Researcher: The target is a RidA family protein: MNTVEVPEDSEIFGKTLSAFESFGYSAAVRSHGHLFIAGTIGRRPDSTIPEGIEEQTEIAIRKLREILRLEGLDLSALVDVTSYHVDIHQHLSGFTKAKSRLIQPPYPTWSLIGVSGLASPGLLVEIRATAAYPDGS

The starting design is a 66-residue minibinder: DPNQKYKVKNTITMRDKKTGYEEIMTVYYSNATEKKIQRRVKYQKEMLEQDFPDKEITITYKKYLQ

Folding the sequences together gives this model.
């Protein structure tokens, strides 16, 4: 099975787990030595959305980290990241501060894209990432 | 033309002052005049330097006609 399934009892995802079935997508898919990870967002396990960019960023990255952990990986496996930002110019500094607390060298590529909105009101960031499995050679 | 709007590739490099290790982030946006681009770069640098005194912040950009 090439799809990654988040366990039903995940404390990190909580009530937000229902989105995978409800909207018909996978948390991640394995293909050709890489892990393609669906966009993660800053929604709390109880489905509330923090007002601030720092907490939303931390939640989104912790969800990435949990998906990686389920695959025996950690954040250092990230190779290519794109994040999508509402009000990017206002929130860039706070996003960077939160990201720096979690993302350590060696760094993946990272592009930041300003958007007019994300799927729910109040969402400020969504992070789409690809990771690589270790080369066994 | 001060009213000309551009697509922008805005590159932020954060270099650790002690180790020299670099983190590079690229911000893409559009519909920005030269004045707006410069204002945003100034703001980016001021805020990042305030938050990361241990880093050297370099911000460059390329602009493209839309």
């Amino acid at each position: 099975m090439n799809t990654v399934e988040v366990p039903e009892d995940s404390e990190i995802f909580g009530k937000t787990l229902s989105a995978f079935e409800s909207f018909g997508y996978s948390a991640a898919v394995r293909s050709h030595g890489h892990l393609f990870i669906a966009g993660t967002i800053g929604r709390r396990p109880d489905s509330t959305i923090p007002e601030g960019i720092e907490e939303q960023t931390e939640i989104a990255i912790r969800k990435l980290r949990e998906i990686l952990r389920l695959e025996g990986l950690d954040l250092s496996a990230l190779v290519d990241v794109t994040s999508y930002h509402v009000d990017i110019h206002q929130h860039l500094s706070g996003f960077t501060k939160a990201k720096s607390r979690l993302i350590q060298p060696p760094y993946p590529t990272w592009s930041l894209i300003g958007v007019s909105g994300l799927a729910s009101p109040g969402l400020l960031v969504e992070i789409r990432a690809t990771a690589a499995y270790p080369d066994g050679s | 033309d001060p009213n000309q709007k551009y697509k922008v590739k805005n590159t932020i490099t954060m270099r650790d002052k002690k180790t020299g290790y670099e983190e590079i982030m690229t911000v893409y946006y559009s519909n920005a005049t030269e004045k707006k681009i410069q204002r945003r770069v100034k703001y980016q640098k001021e805020m990042l330097e305030q938050d990361f005194p241990d880093k050297e912040i370099t911000i460059t950009y390329k602009k493209y006609l839309q």

Where do they meet?

Modeller: The binder's second strand pairs with the target strand around Trp110 and Leu112, while its helix lies against the target's helical stretch from Ile88 to Ser100. None of these binders has been made or assayed, so every structure and outcome is a prediction.

Researcher: Take M25Q+R40Y+D51Q. In the binder, strand residue Met25 packs against target Lys99 and Leu112. On the helix, Arg40 hydrogen-bonds to target His89, and Asp51 grazes target Ser93 and Lys97.

Modeller: That design ranks worse, with no reliable placement on the target. The three changes cannot be judged separately.

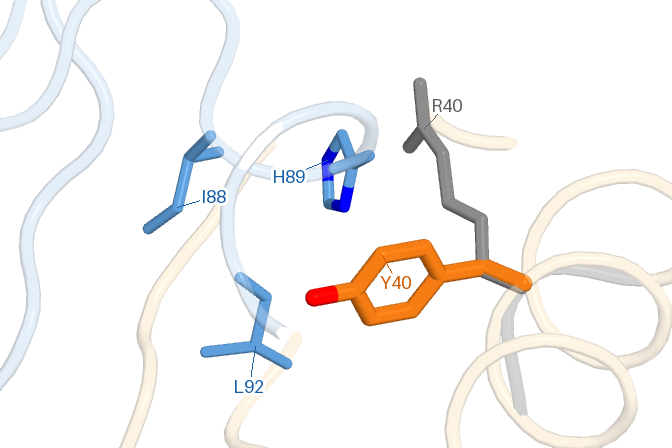
R40Y overlaid on the parent's pose near target Ile88, His89 and Leu92, with the old side chain gray, the new orange and target residues blue. Only one of the repeated predictions is pictured each time, with dashes for its possible hydrogen bonds; some don't hold up in repeat predictions, and the text doesn't count them.

Researcher: What about D51E alone, at that light contact with target Ser93 and Lys97?

Modeller: It ranks worse, and the pose is uncertain. Glutamate keeps the charge and adds one carbon; so faint an original contact hardly explains the result.

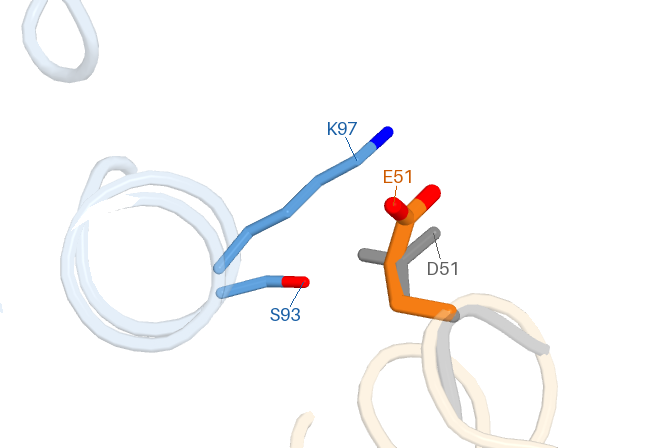
D51E overlaid on the parent's pose, beside target Ser93 and Lys97.

Researcher: And Y28L+L48V+F52L? Binder Tyr28 lies against target Ser111 and Ile113, its backbone bonded to Leu112. Binder Leu48 and loop residue Phe52 share target Thr96, and Phe52 also covers Lys97 and Ser100.

Modeller: Worse, without a dependable pose. All three side chains shrink, which may leave too little buried surface.

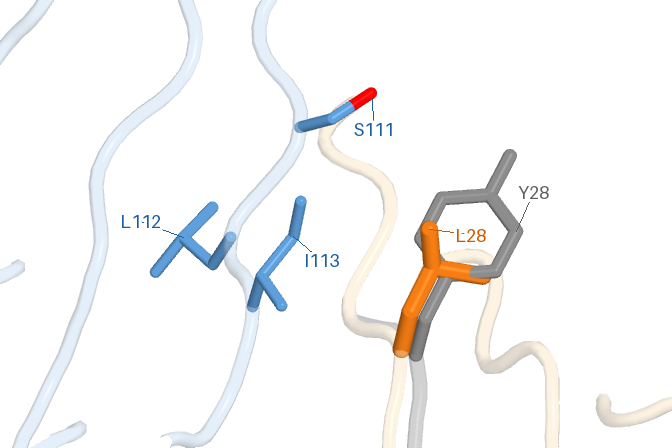
Y28L with target Ser111, Leu112 and Ile113.

Researcher: Consider I24W+M25F+R40W. Binder Ile24 brushes target Trp110, Met25 meets target Lys99 and Leu112, and Arg40 bonds to target His89.

Modeller: This ranks worse, and its position is unresolved. Three bulky rings could crowd the interface, though none is tested alone.

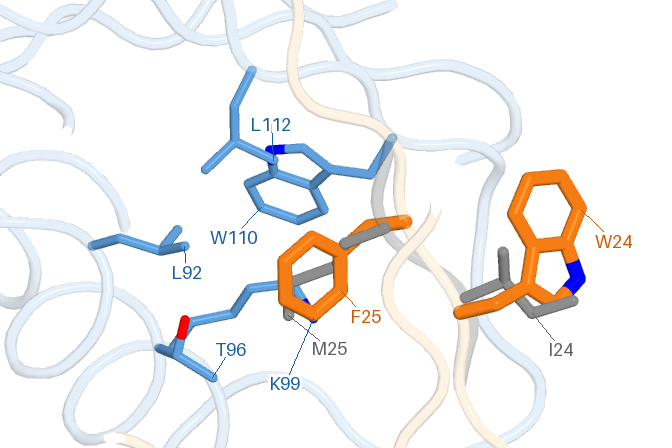
M25F and I24W near target Lys99, Trp110 and Leu112.

Researcher: How does F52Y fare, where the ring covers target Thr96, Lys97 and Ser100?

Modeller: It ranks worse, with no trustworthy pose. The only addition is a hydroxyl, so this spot may prefer a wholly nonpolar ring.

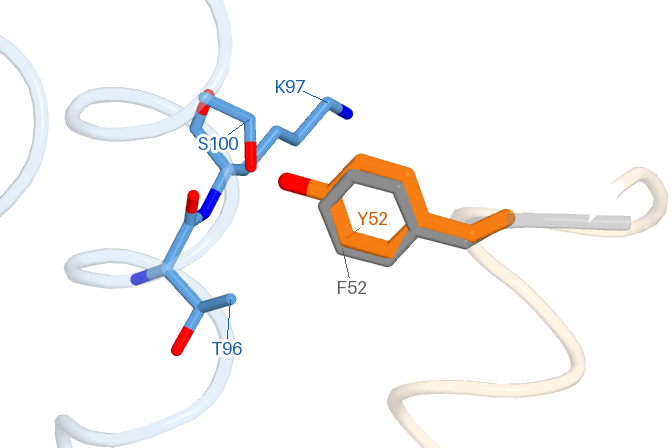
F52Y overlaid on the parent's pose, by target Thr96, Lys97 and Ser100.

Researcher: What of Y29I+D51N? Binder Tyr29 rests on target His89, and Asp51 skims target Ser93 and Lys97.

Modeller: The pair ranks worse and cannot be placed reliably. Losing either the ring beside histidine or the negative charge near lysine could matter.

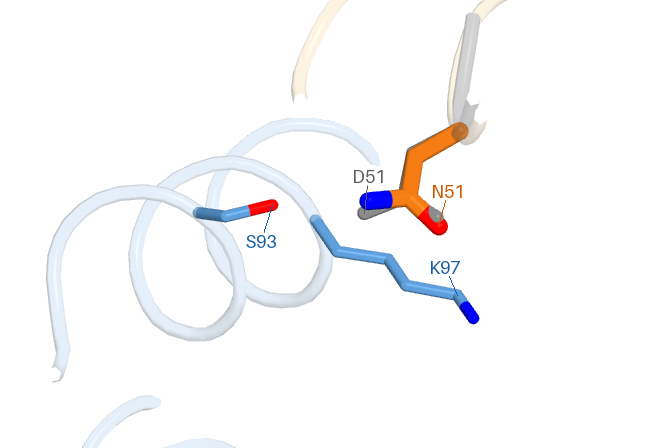
D51N overlaid on the parent's pose, near target Ser93 and Lys97.

Researcher: Take M25Q+V27P, both on the pairing strand. Met25 contacts target Lys99 and Leu112; Val27 contacts target Ile88.

Modeller: Worse, with the docking in doubt. Glutamine brings polarity to a greasy contact, and proline, lacking a backbone NH, may disrupt the sheet.

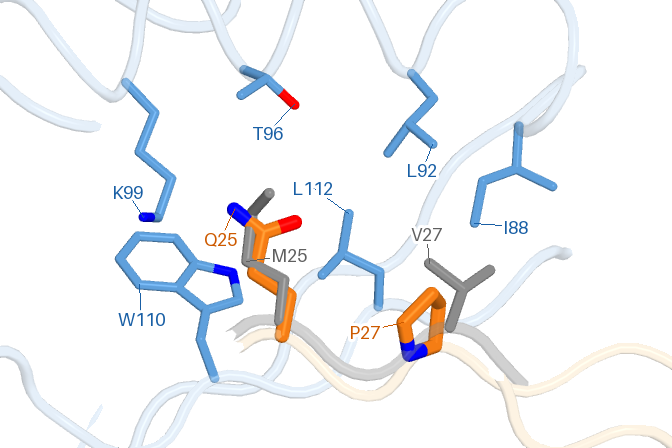
M25Q and V27P overlaid on the parent's pose, near target Ile88, Lys99 and Leu112.

Researcher: And E23M? Binder Glu23 forms a salt bridge with target Lys99 and leans on Tyr107.

Modeller: It ranks worse, and no clear pose emerges. Methionine offers similar length but no charge, suggesting that the salt bridge matters.

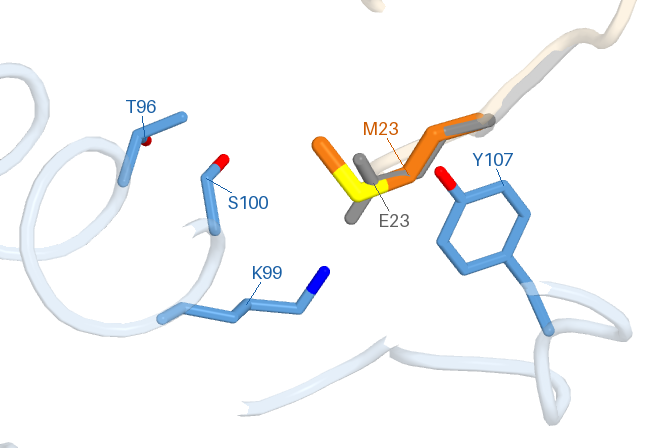
E23M overlaid on the parent's pose, beside target Lys99 and Tyr107.

Researcher: What does E23A do at the same salt bridge?

Modeller: Alanine also ranks worse, without a settled pose. Long and short neutral replacements both lose, pointing to the carboxylate.

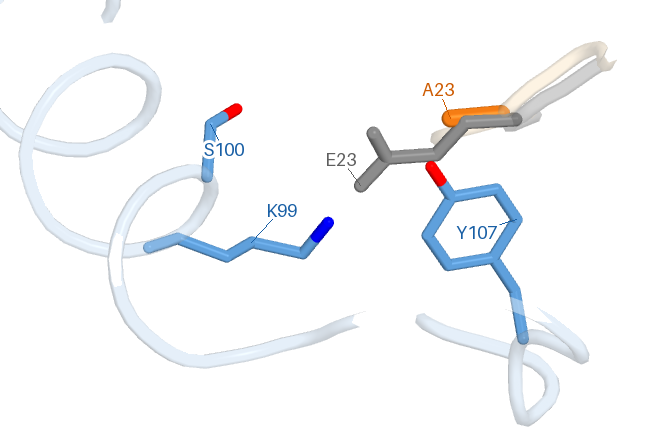
E23A with target Lys99, Ser100 and Tyr107.

Researcher: On the binder's helix, Gln44 packs against target Leu92. How about Q44R?

Modeller: The ranking is worse and the placement unreliable. A longer, charged side chain may be hard to accommodate beside leucine.

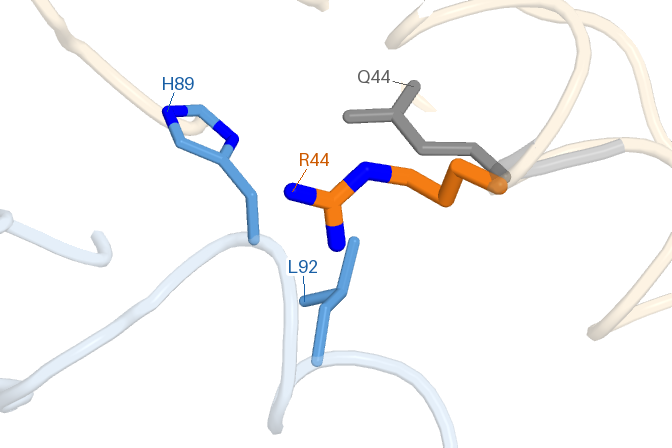
Q44R overlaid on the parent's pose, by target His89 and Leu92.

Researcher: Consider R40K+L48A+F52M. Binder Arg40 engages target His89, while Leu48 and Phe52 converge on target Thr96.

Modeller: It ranks worse, with no convincing pose. Thinner packing over Thr96 is a plausible cause, but lysine's part is unknown.

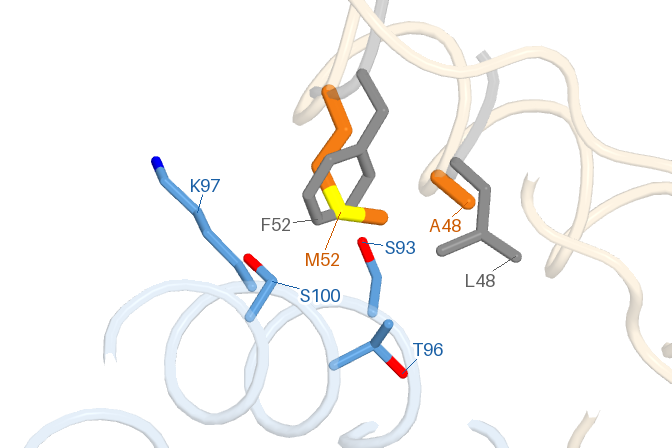
F52M and L48A near target Thr96, Lys97 and Ser100.

Researcher: And T26F+V27W? Binder Thr26 makes backbone hydrogen bonds to target Trp110 and Leu112, and Val27 touches target Ile88.

Modeller: Worse than the parent sequence, which is still the starting design. The pose is uncertain; perhaps the large rings keep the strands apart.

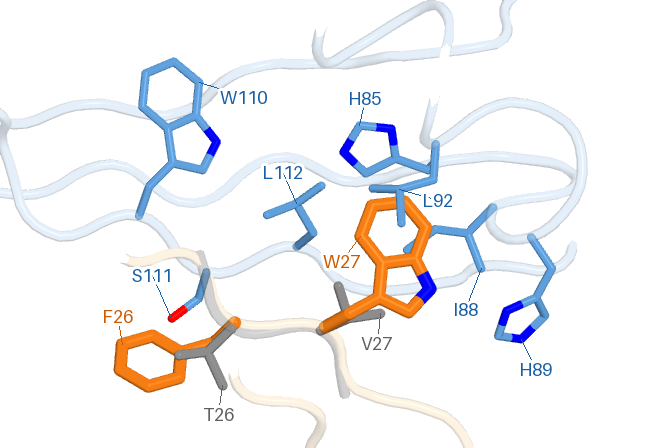
V27W and T26F overlaid on the parent's pose, near target Ile88, Trp110 and Leu112.

Researcher: What about R40Y alone, where arginine both packs against and hydrogen-bonds to target His89?

Modeller: It ranks far better and becomes the parent sequence. Tyr40 keeps the packing without the hydrogen bond. Binder Val27 now reaches target Leu112, and Gln44 bonds to the backbone of target His89. A flat ring against histidine may seat the binder more snugly. The earlier loss with R40Y therefore presumably involves its companion changes.

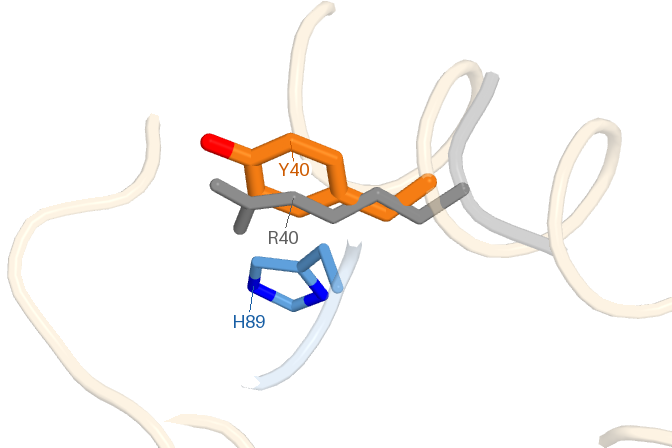
R40Y beside target His89.

Researcher: From there, take T26E+Y43E. Binder Thr26 pairs with target Trp110 and Leu112, and helix residue Tyr43 grazes target His89.

Modeller: This ranks better, and both changes carry forward. Glu26 preserves the backbone pairing, Glu43 makes no lasting target contact, and binder Gln44 switches from the backbone of target His89 to its side chain. These contacts do not clearly explain the gain.

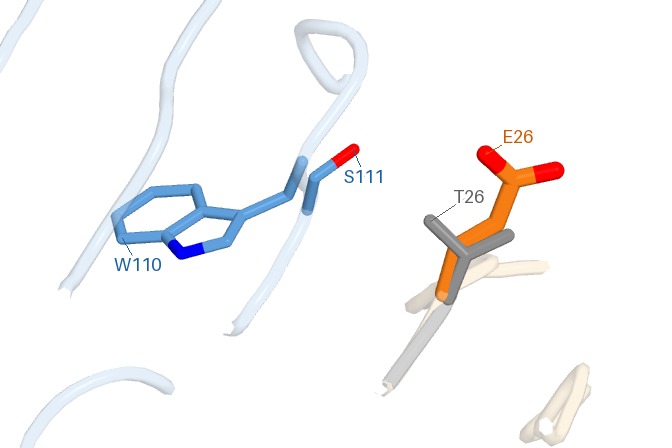
T26E with target Trp110 and Ser111.

Researcher: And E43R+M47L+Q50N, all on the binder's helix? Met47 rests on target Ser93; Glu43 and Gln50 have no regular target partner.

Modeller: It ranks better and becomes the parent sequence. Leu47 keeps the Ser93 contact, while Arg43 and Asn50 stay unengaged. Binder Val27 gains target Leu92, Gln44 returns to the backbone of target His89, and Asp51 loses a hydrogen bond to target Ser93. Fuller nonpolar packing may help, but no single change can be credited.

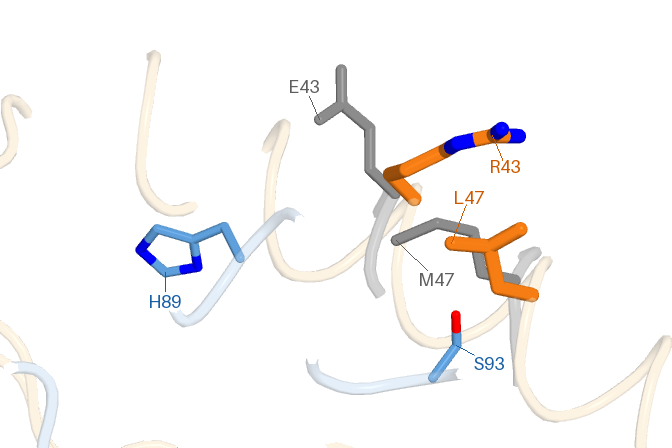
M47L and E43R near target His89 and Ser93.

Researcher: How does M25Y+Y29Q do? Binder Met25 sits against target Lys99 and Leu112, and Tyr29 against target His89.

Modeller: Far worse, with no credible pose. Flexible methionine may fit where a rigid ring cannot, or His89 may need its aromatic neighbour.

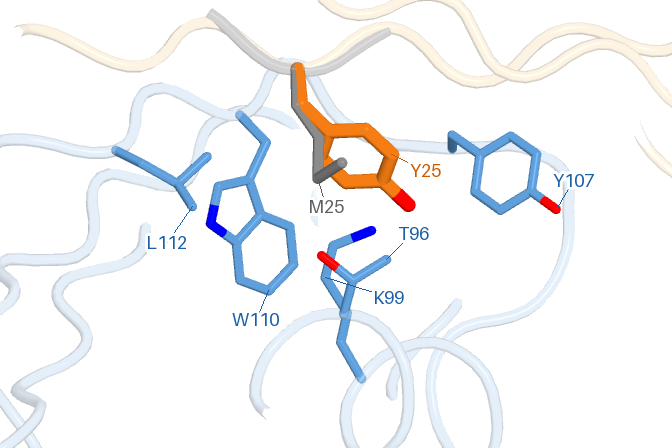
M25Y overlaid on the parent's pose, near target Lys99 and Leu112.

Researcher: Consider Y21F+F52Y. Binder Tyr21 lies along target loop residues Pro105, Pro106 and Tyr107, and Phe52 covers target Thr96, Lys97 and Ser100.

Modeller: The design ranks far worse. Phe21 retains only Pro105. Tyr52 hydrogen-bonds to Ser100 and the Thr96 backbone, but packs against Ser100 alone. The new bonds apparently fail to repay the lost packing, consistent with F52Y alone, though Y21F may contribute.

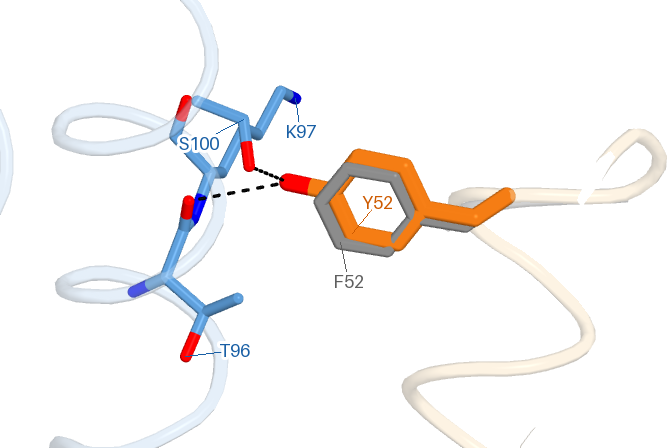
F52Y with target Thr96, Lys97 and Ser100.

Researcher: What about E26A+L47V? Binder Glu26 pairs with target Trp110 and Leu112, and Leu47 touches target Ser93.

Modeller: It ranks far worse and cannot be docked with confidence. Alanine is a weak strand former and valine a weak helix former, so either could unsettle the binder.

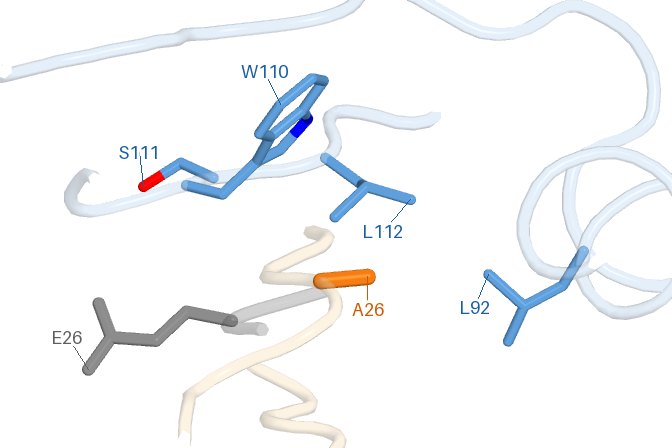
E26A overlaid on the parent's pose, by target Trp110, Ser111 and Leu112.

Researcher: Which design is best overall?

Modeller: The one carrying T26E+R40Y+Y43R+M47L+Q50N, which ranks far better than the start and has a confidently predicted interface: DPNQKYKVKNTITMRDKKTGYEEIMEVYYSNATEKKIQRYVKRQKELLENDFPDKEITITYKKYLQ

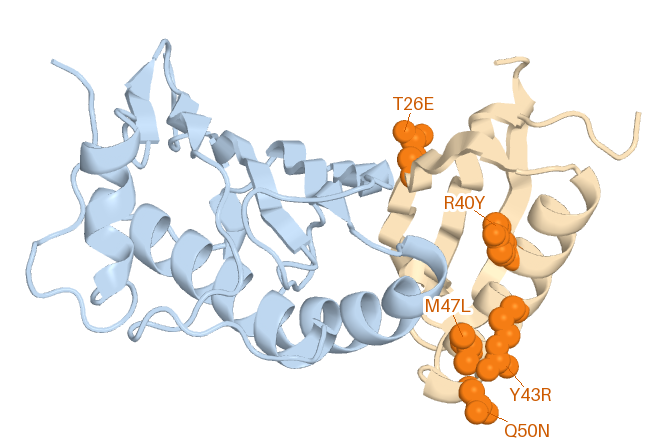
The final complex, target pale blue and binder pale orange, with side chains that differ from the start as orange spheres.

Researcher: What does this target want from a binder?

Modeller: The predictions favor a strand whose backbone, at binder positions 26 and 28, pairs with target Trp110, Leu112 and Gly114. Beside it they favor moderate nonpolar side chains, Met25 and Val27, against target Ile88, Leu92 and Leu112, with Tyr28 over target Ile113. Target His89 suits tyrosines at binder positions 29 and 40, plus Gln44 bonding to its backbone. Target Lys99 calls for the acid of Glu23, Thr96 for Leu48 and Phe52, and the proline loop for Tyr21.

Single changes argue against neutralizing Glu23, putting arginine at 44, lengthening Asp51 or adding a hydroxyl to Phe52. Proline or extra bulk in the strand and smaller side chains over target Thr96 also look unfavorable, though that evidence comes from combined changes.